# Designing an antibody Fv against pseudoazurin

The target is pseudoazurin from Hyphomicrobiales: MLNKGAAGAMVFEPSFTKIAPGDTITFVPTDKSHNVEAFKGLIPEGATQFKSKPNEQVQIKFDAPGAYVIKCTPHVAMGMVALVQVGDAPANLEAIKTAELPNMVRKRLDADIAKITQ

The starting antibody Fv is: VH: QVQLVQSGAEVKKPGASVKVSCKGSGYTFTDQDIHWVRQAPGQRLEWIGEIDPLVLLPKYNQKFKGRVTLTVDISASTAYMELSSLRSEDTAVYYCARFYYDDEGPIGLDIWGQGTLVTVSS VL: DVVMTQSPLSLPVTPGEPASISCRSSQSLLFDDEFEFLNWYLQKPGQSPQLLIYGASNRHSGVPDRFSGSGSGTDFTLKISRVEAEDVGVYYCMQDYLAPFTFGQGTKVEIK

In silico complex, binder last:
Amino acid sequence: MLNKGAAGAMVFEPSFTKIAPGDTITFVPTDKSHNVEAFKGLIPEGATQFKSKPNEQVQIKFDAPGAYVIKCTPHVAMGMVALVQVGDAPANLEAIKTAELPNMVRKRLDADIAKITQ
Amino acid sequence: QVQLVQSGAEVKKPGASVKVSCKGSGYTFTDQDIHWVRQAPGQRLEWIGEIDPLVLLPKYNQKFKGRVTLTVDISASTAYMELSSLRSEDTAVYYCARFYYDDEGPIGLDIWGQGTLVTVSS
Amino acid sequence: DVVMTQSPLSLPVTPGEPASISCRSSQSLLFDDEFEFLNWYLQKPGQSPQLLIYGASNRHSGVPDRFSGSGSGTDFTLKISRVEAEDVGVYYCMQDYLAPFTFGQGTKVEIK
């Protein structure tokens, strides 16, 4: 979690990750004032919601297959989002593609969606 | 000291193309997106599109799809808007503007170019 | 597209008096229960637009404190507590939630 990265200000790096169901991702607060939160409504049905405290390093296990939009709560309006693909052919991808989201969020999320493998 | 300076007024015939430049200074050009907005006489402001100068990714208002091309020359800190197949209703002042955000969130179009009058007439 | 509707479209004012401009959006501009994607701009005669208010209620740097913004969701207001001669021009609300960004019709403020 960075204040500035290759894609601009307030970013996750990498912003896209593909894993298998049951795998764990460690979210590292490289810069201060960031957290990770599952974006409600843009995670797979049956997936566990999560929200970390600011500056907290957390490990998140991703059991439900599908696509997960992850946000930094205080910085989501400026497009601080990540996409985790759990397994192949995420069933909820169309819901993520069509969600009404602020322009910068949509822009950064669409760049990650382009990396999805079916 | 942050400023956007646009190219001068243009007079074009229907069917021609126009390319307007927008040079940024006083800030790191790749940090902020460049937006394009026009204002026809007596009309409201109308958003044309945006380009991310860091990753060179444009987005267009679908009203202009197929006729507008947004580009950037990073080494010159200059954005360009090209509008093709000009019609008389494209007569307007064309603005570039910087979309600014800081570490607390999005702000908006905080710095505007001086505007470029494009006149399309027979 | 999000439709932005301003009222009044013309606002003659006496210097020293307050002014109020209304803006309504066709859909909510509130994101994540926290941020309102609504700006106010002033275009003075012969000039480019300038940003006055962002996030519905935050004054941009250098904007006098006689300007204030309020509202939430779909209904927004710009107030000028005491109009001065340099405040004449056309005021626009703009939404920056969804592309294409859309502007209101403009409110022309002039000295009567």

The site combines target loops, which carry Phe39 and Glu100 to Pro102, with helical residues Val76, Ala77, Met78, Asn103, Met104 and Lys107. At the start, light-chain CDR-L1 covers the nonpolar patch of target Phe39, Val76, Ala77 and Pro102, while CDR-L3 follows target Glu100 to Asn103. Heavy-chain CDR-H3 lies against target Met78 and Met104, and aspartates from CDR-H1 and CDR-H2 pair with target Lys107.

Numbering is sequential along each chain. All structures and binding effects described here are computed predictions, not measurements. Each design is made from the running best and compared with it.

1. Heavy-chain Asp33Ile/Leu57Thr with light-chain Phe101Leu is predicted to destabilize the complex. In CDR-H1, isoleucine rests against target Met104 but cannot replace the aspartate's salt bridge to target Lys107. The smaller leucine in CDR-L3 loses contact with target Asn103, while heavy-chain position 57 stays peripheral. Either loss could account for the result.

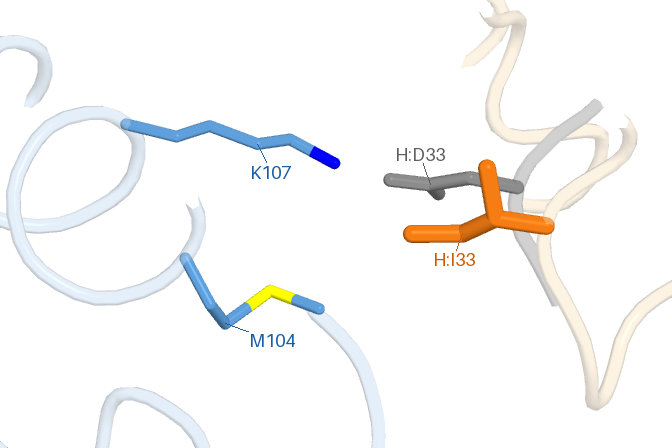
Heavy-chain Asp33Ile near target Met104 and Lys107, with the old side chain gray, the new one orange and target residues blue. These views use one predicted model apiece and draw its polar contacts as dashes; the text follows the consensus of the predictions, so the two can differ.

2. With heavy-chain Asp31Lys and light-chain Asp32Leu, predicted binding is stronger, and this becomes the running best. Salt bridges to target Lys4 and Lys71 disappear. The new CDR-H1 lysine finds no lasting partner, the CDR-L1 leucine keeps the contact with target Val76, and heavy-chain Tyr101 gains a hydrogen bond to target Arg108. Leucine may suit this nonpolar patch better than a carboxylate, which is costly to strip of water.

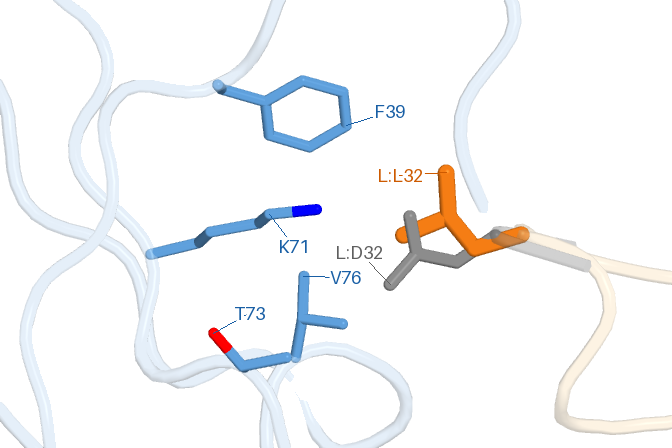
Light-chain Asp32Leu with target Phe39, Lys71, Thr73 and Val76.

3. Heavy-chain Asp103Glu with light-chain Tyr97Phe leaves computed binding about level, and neither swap is kept. The longer CDR-H3 acid only grazes target Met10, where aspartate packed. In CDR-L3, phenylalanine adds contact with target Leu101 while retaining Pro102 and the backbone hydrogen bond to Asn103, so the tyrosine hydroxyl appears dispensable.

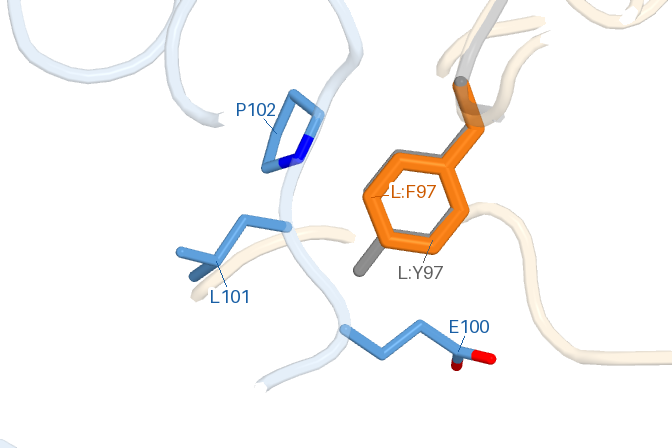
Light-chain Tyr97Phe beside target Glu100, Leu101 and Pro102.

4. Computed binding goes down sharply with heavy-chain Glu104Val and light-chain Phe31Tyr. The CDR-H3 position is marginal before and after. In CDR-L1, tyrosine still meets target Val76 and Pro102 but loses Phe39 and Ala77. A hydroxyl poorly accommodated in this nonpolar patch is the likelier cause, although the swaps are not tested apart.

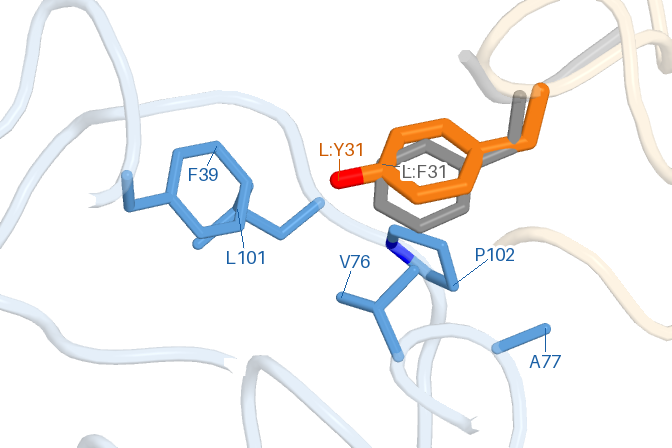
Light-chain Phe31Tyr among target Phe39, Val76, Ala77 and Pro102.

5. Light-chain Phe37Val/Tyr97Val is predicted to destabilize the complex greatly. Both original rings lie against target Pro102, and the one at position 37, in CDR-L1, also meets target Ala77. Aromatic faces pack well against proline, and short, branched valines probably cannot fill the same space. The binder cannot be placed reliably, so its new contacts are unknown.

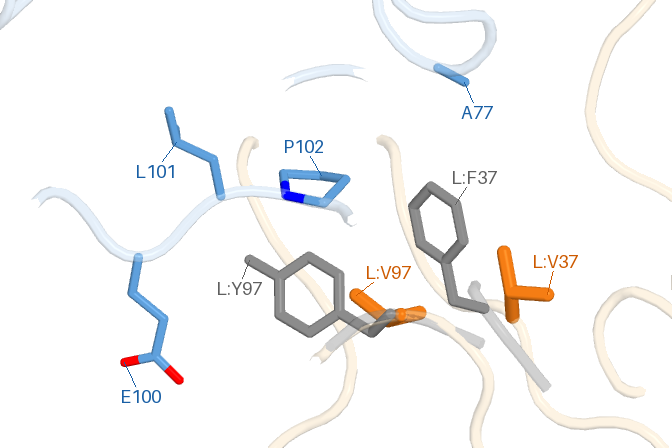
Light-chain Phe37Val/Tyr97Val with target Ala77 and Glu100 to Pro102.

6. Predicted binding is essentially unchanged by heavy-chain Glu104Ala with light-chain Phe35Gln, and the running best stands. Alanine gives up a faint contact with target Met78, and the CDR-L1 glutamine only brushes target Ala77, where the ring packed. Heavy-chain Glu50 replaces Asp52 in a salt bridge to target Lys107. Neither original side chain seems essential.

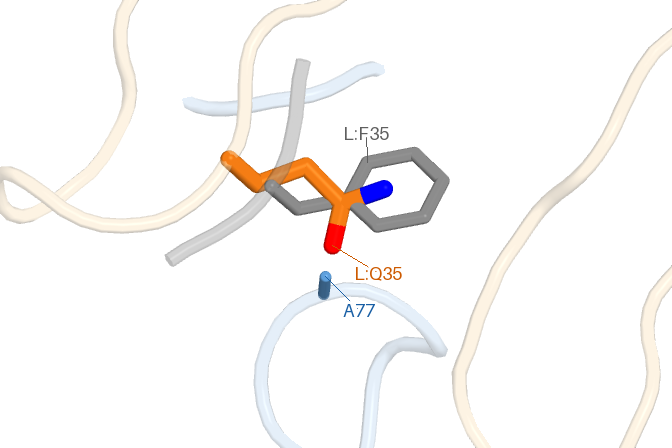
Light-chain Phe35Gln next to target Ala77.

7. Heavy-chain Lys59Gln with light-chain Phe31Pro gives weaker predicted binding. The CDR-H2 glutamine preserves the hydrogen bond to target Asn103. Proline, however, hardly reaches target Pro102, whereas phenylalanine spanned the nonpolar patch. That lost coverage is the more plausible cause, even though light-chain Leu32 picks up target Ala77.

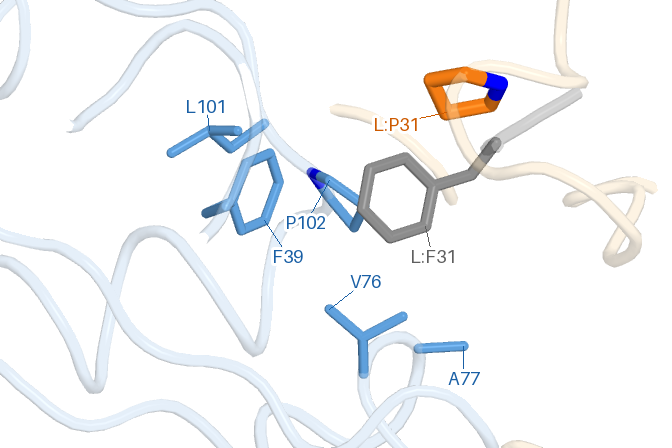
Light-chain Phe31Pro with target Phe39, Val76, Ala77 and Pro102.

8. With heavy-chain Tyr101Glu and light-chain Tyr97Leu, predicted binding is far weaker. The CDR-H3 tyrosine lay against target Ala9 and Met104 and hydrogen-bonded to Arg108; glutamate packs only against target Met78. The light-chain leucine retains its predecessor's contacts. A charge beside methionine is probably costly, though losing the CDR-L3 ring may also matter.

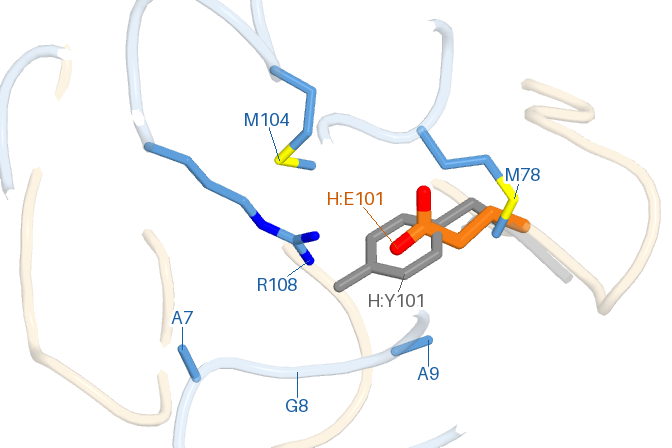
Heavy-chain Tyr101Glu near target Ala9, Met78, Met104 and Arg108.

9. Computed binding goes down with heavy-chain Asp103Tyr and light-chain Leu98Lys. Tyrosine meets target Met10, as aspartate did. In CDR-L3, lysine trades leucine's packing against target Glu100 for a salt bridge to it. An exposed ion pair competes with water and may not repay the lost packing, but the bulkier tyrosine could also be responsible.

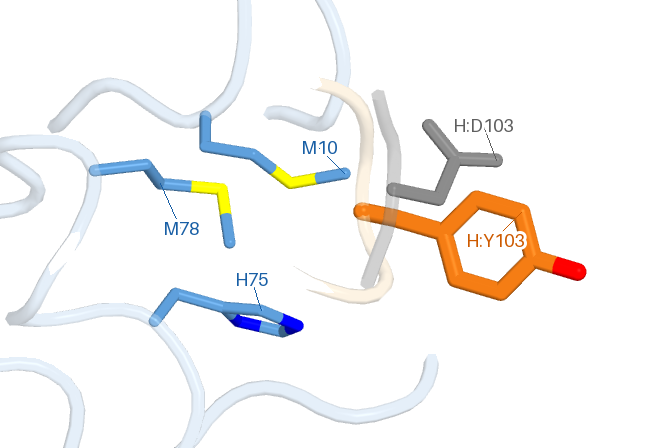
Heavy-chain Asp103Tyr beside target Met10, His75 and Met78.

10. Heavy-chain Asp33Glu/Gly105Tyr makes little difference to predicted binding and is not carried forward. Glutamate maintains the salt bridge to target Lys107, suggesting that charge matters more than length here. Heavy-chain Glu50 again takes over from Asp52 at that lysine. The CDR-H3 tyrosine, like the glycine before it, only skims target Met78.

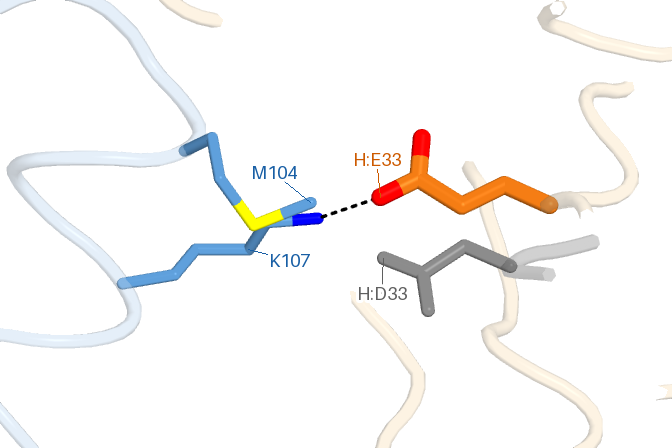
Heavy-chain Asp33Glu with target Met104 and Lys107.

11. Light-chain Leu32Asn/Phe37Leu/Tyr97Arg is predicted to destabilize the complex severely. The original side chains covered target Val76, Ala77 and Pro102, and no dependable arrangement emerges for their replacements. Removing the rings while bringing an amide and a charge to a nonpolar surface is a plausible mismatch, but no single swap can be blamed.

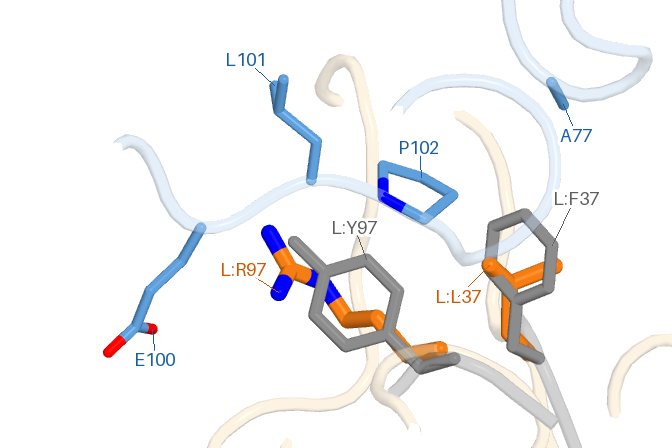
Light-chain Phe37Leu/Tyr97Arg near target Ala77 and Glu100 to Pro102.

12. Heavy-chain Glu104Thr with light-chain Phe35Trp/Tyr97Phe is predicted to stabilize the complex, making a new running best. Threonine stays at the fringe of target Met78, tryptophan sits on Ala77, and phenylalanine keeps Pro102 and the backbone bond to Asn103. Nearby, light-chain Phe31 exchanges target Ala77 for Leu101, and light-chain Leu32 reaches target Phe39. The larger indole may adjust how CDR-L1 sits, but the swapped residues' own contacts do not explain the gain.

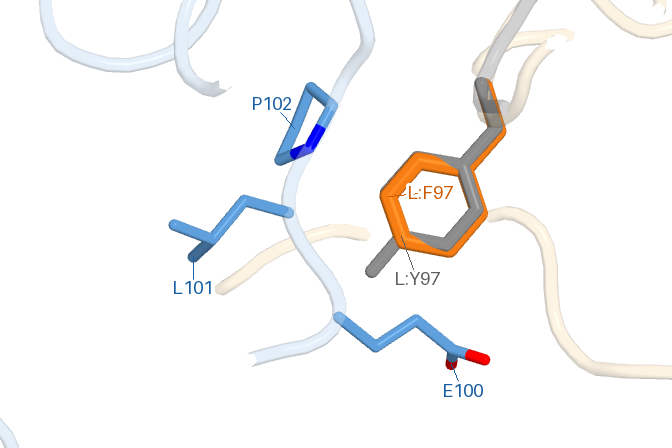
Light-chain Tyr97Phe with target Glu100, Leu101 and Pro102.

13. Predicted binding is weaker after heavy-chain Phe99Ile with light-chain Ala99Ser. The CDR-L3 serine gains a hydrogen bond to target Asn103, but the CDR-H3 isoleucine loses the ring's contact with target Met104. Heavy-chain Tyr101 also lets go of target Ala9 and Arg108. The added bond apparently cannot offset a looser CDR-H3.

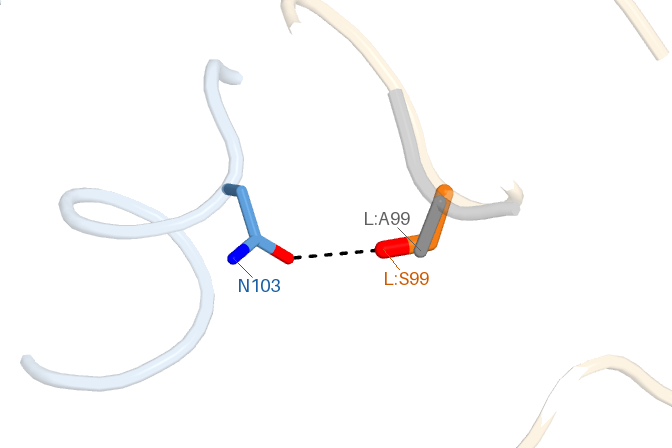
Light-chain Ala99Ser beside target Asn103.

14. Heavy-chain Tyr101Ile with light-chain Phe97Tyr holds computed binding roughly steady, so the running best stays. Isoleucine loses the hydrogen bonds to target Arg108 and the Ala9 backbone, yet still packs against Ala9, Met78 and Met104. The light-chain ring keeps its contacts. Nonpolar packing thus seems to matter more than hydrogen bonding at heavy-chain position 101.

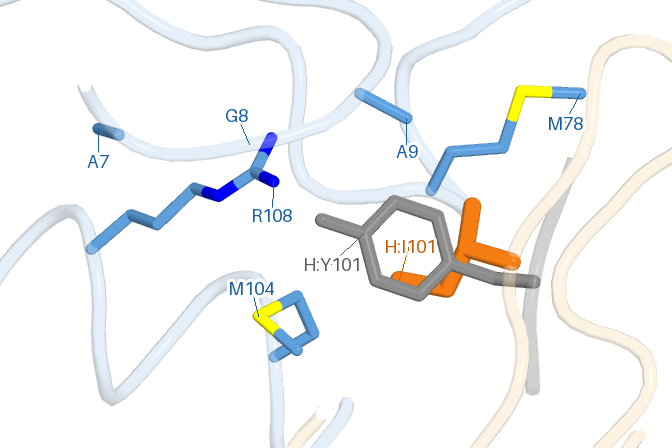
Heavy-chain Tyr101Ile among target Ala9, Met78, Met104 and Arg108.

15. With heavy-chain Asp102Asn and light-chain Leu32Asp, computed binding goes down. The CDR-H3 position remains at the edge of target Met78. The light-chain aspartate leaves target Phe39, meets Val76 and restores the Lys71 salt bridge, while heavy-chain Tyr101 loses its hydrogen bonds to the target. Together with design 2, this suggests that light-chain position 32 favors leucine despite the available ion pair.

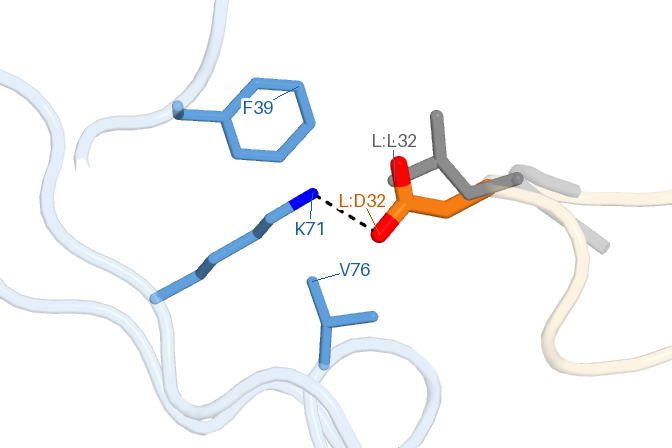
Light-chain Leu32Asp with target Phe39, Lys71 and Val76.

16. Heavy-chain Glu50Lys with light-chain Phe37Met/Phe97Trp makes predicted binding much weaker. Beforehand, the CDR-H2 glutamate hydrogen-bonded to target Asn103, and both rings met target Pro102. The new complex is too uncertain for its contacts to be read. Repulsion from target Lys107 and a poor fit around the proline are both possible.

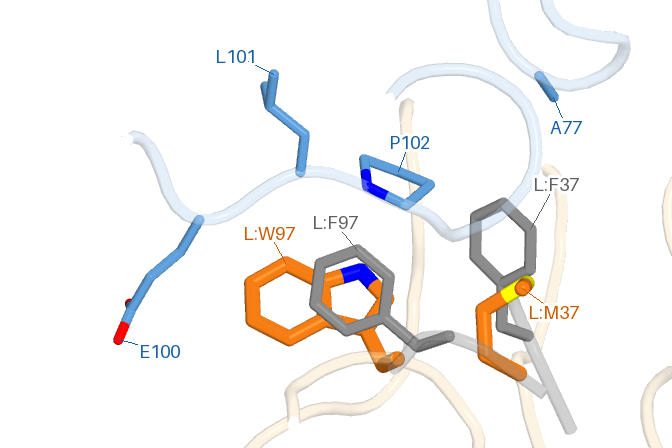
Light-chain Phe37Met/Phe97Trp near target Ala77 and Glu100 to Pro102.

17. Computed binding goes up with heavy-chain Tyr101Leu/Gly105Gln, and both swaps are kept. Leucine retains target Met78 but gives up Ala9, Met104 and Arg108, while glutamine, like glycine, scarcely reaches Met78. In the light chain, Trp35 gains target Val76, and Phe31 takes up target Ala77 as Phe37 releases it. The direct contacts do not explain the improvement, which may come from CDR-L1 settling differently.

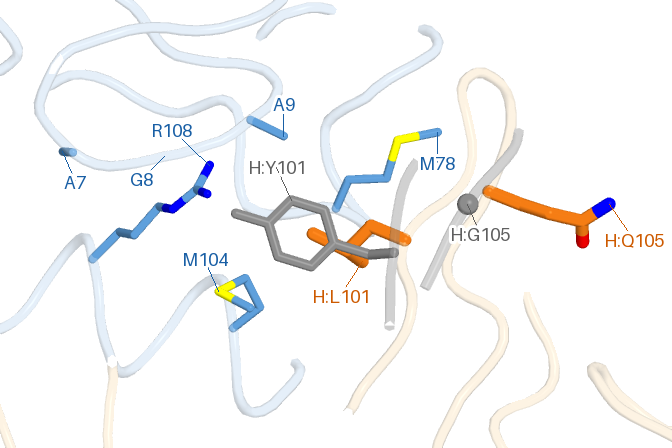
Heavy-chain Tyr101Leu/Gly105Gln with target Ala9, Met78, Met104 and Arg108.

Design 17 is the overall best, with a confidently modelled interface and far stronger predicted binding than the start. It carries heavy-chain Asp31Lys/Tyr101Leu/Glu104Thr/Gly105Gln and light-chain Asp32Leu/Phe35Trp/Tyr97Phe.

Its sequence is: VH: QVQLVQSGAEVKKPGASVKVSCKGSGYTFTKQDIHWVRQAPGQRLEWIGEIDPLVLLPKYNQKFKGRVTLTVDISASTAYMELSSLRSEDTAVYYCARFYLDDTQPIGLDIWGQGTLVTVSS VL: DVVMTQSPLSLPVTPGEPASISCRSSQSLLFLDEWEFLNWYLQKPGQSPQLLIYGASNRHSGVPDRFSGSGSGTDFTLKISRVEAEDVGVYYCMQDFLAPFTFGQGTKVEIK

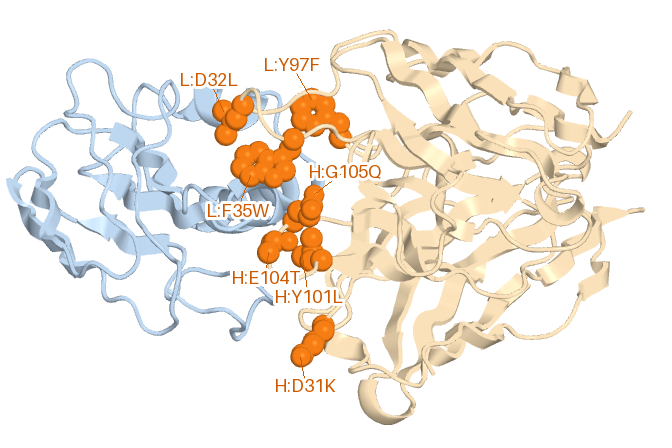
The whole final complex, with the target pale blue, the binder pale orange and side chains that differ from the start as orange spheres.

Because the swaps come in groups, preferences at single positions are inferences. The predictions chiefly favor nonpolar light-chain coverage of target Phe39, Val76, Ala77, Leu101 and Pro102. That means phenylalanine at light-chain positions 31 and 37, leucine at 32, and phenylalanine or tyrosine at 97, whose backbone bonds to target Asn103. Light-chain Trp35 fits, though its position is more forgiving, and light-chain Leu98 and Phe101 appear worth keeping.

In the heavy chain, the predictions favor an acid at position 33 facing target Lys107, supported by Asp52 or Glu50, along with hydrogen bonds from positions 50 and 59 to target Asn103. Near the target methionines, they favor heavy-chain Phe99 and an uncharged, hydrophobic side chain at 101, with leucine in the best design. Heavy-chain positions 104 and 105 tolerate variety.

The changes to avoid, by these predictions, are tyrosine or proline at light-chain 31, replacing light-chain 37 and 97 together, an acid at heavy-chain 101, and giving up nonpolar packing to gain a salt bridge or hydrogen bond.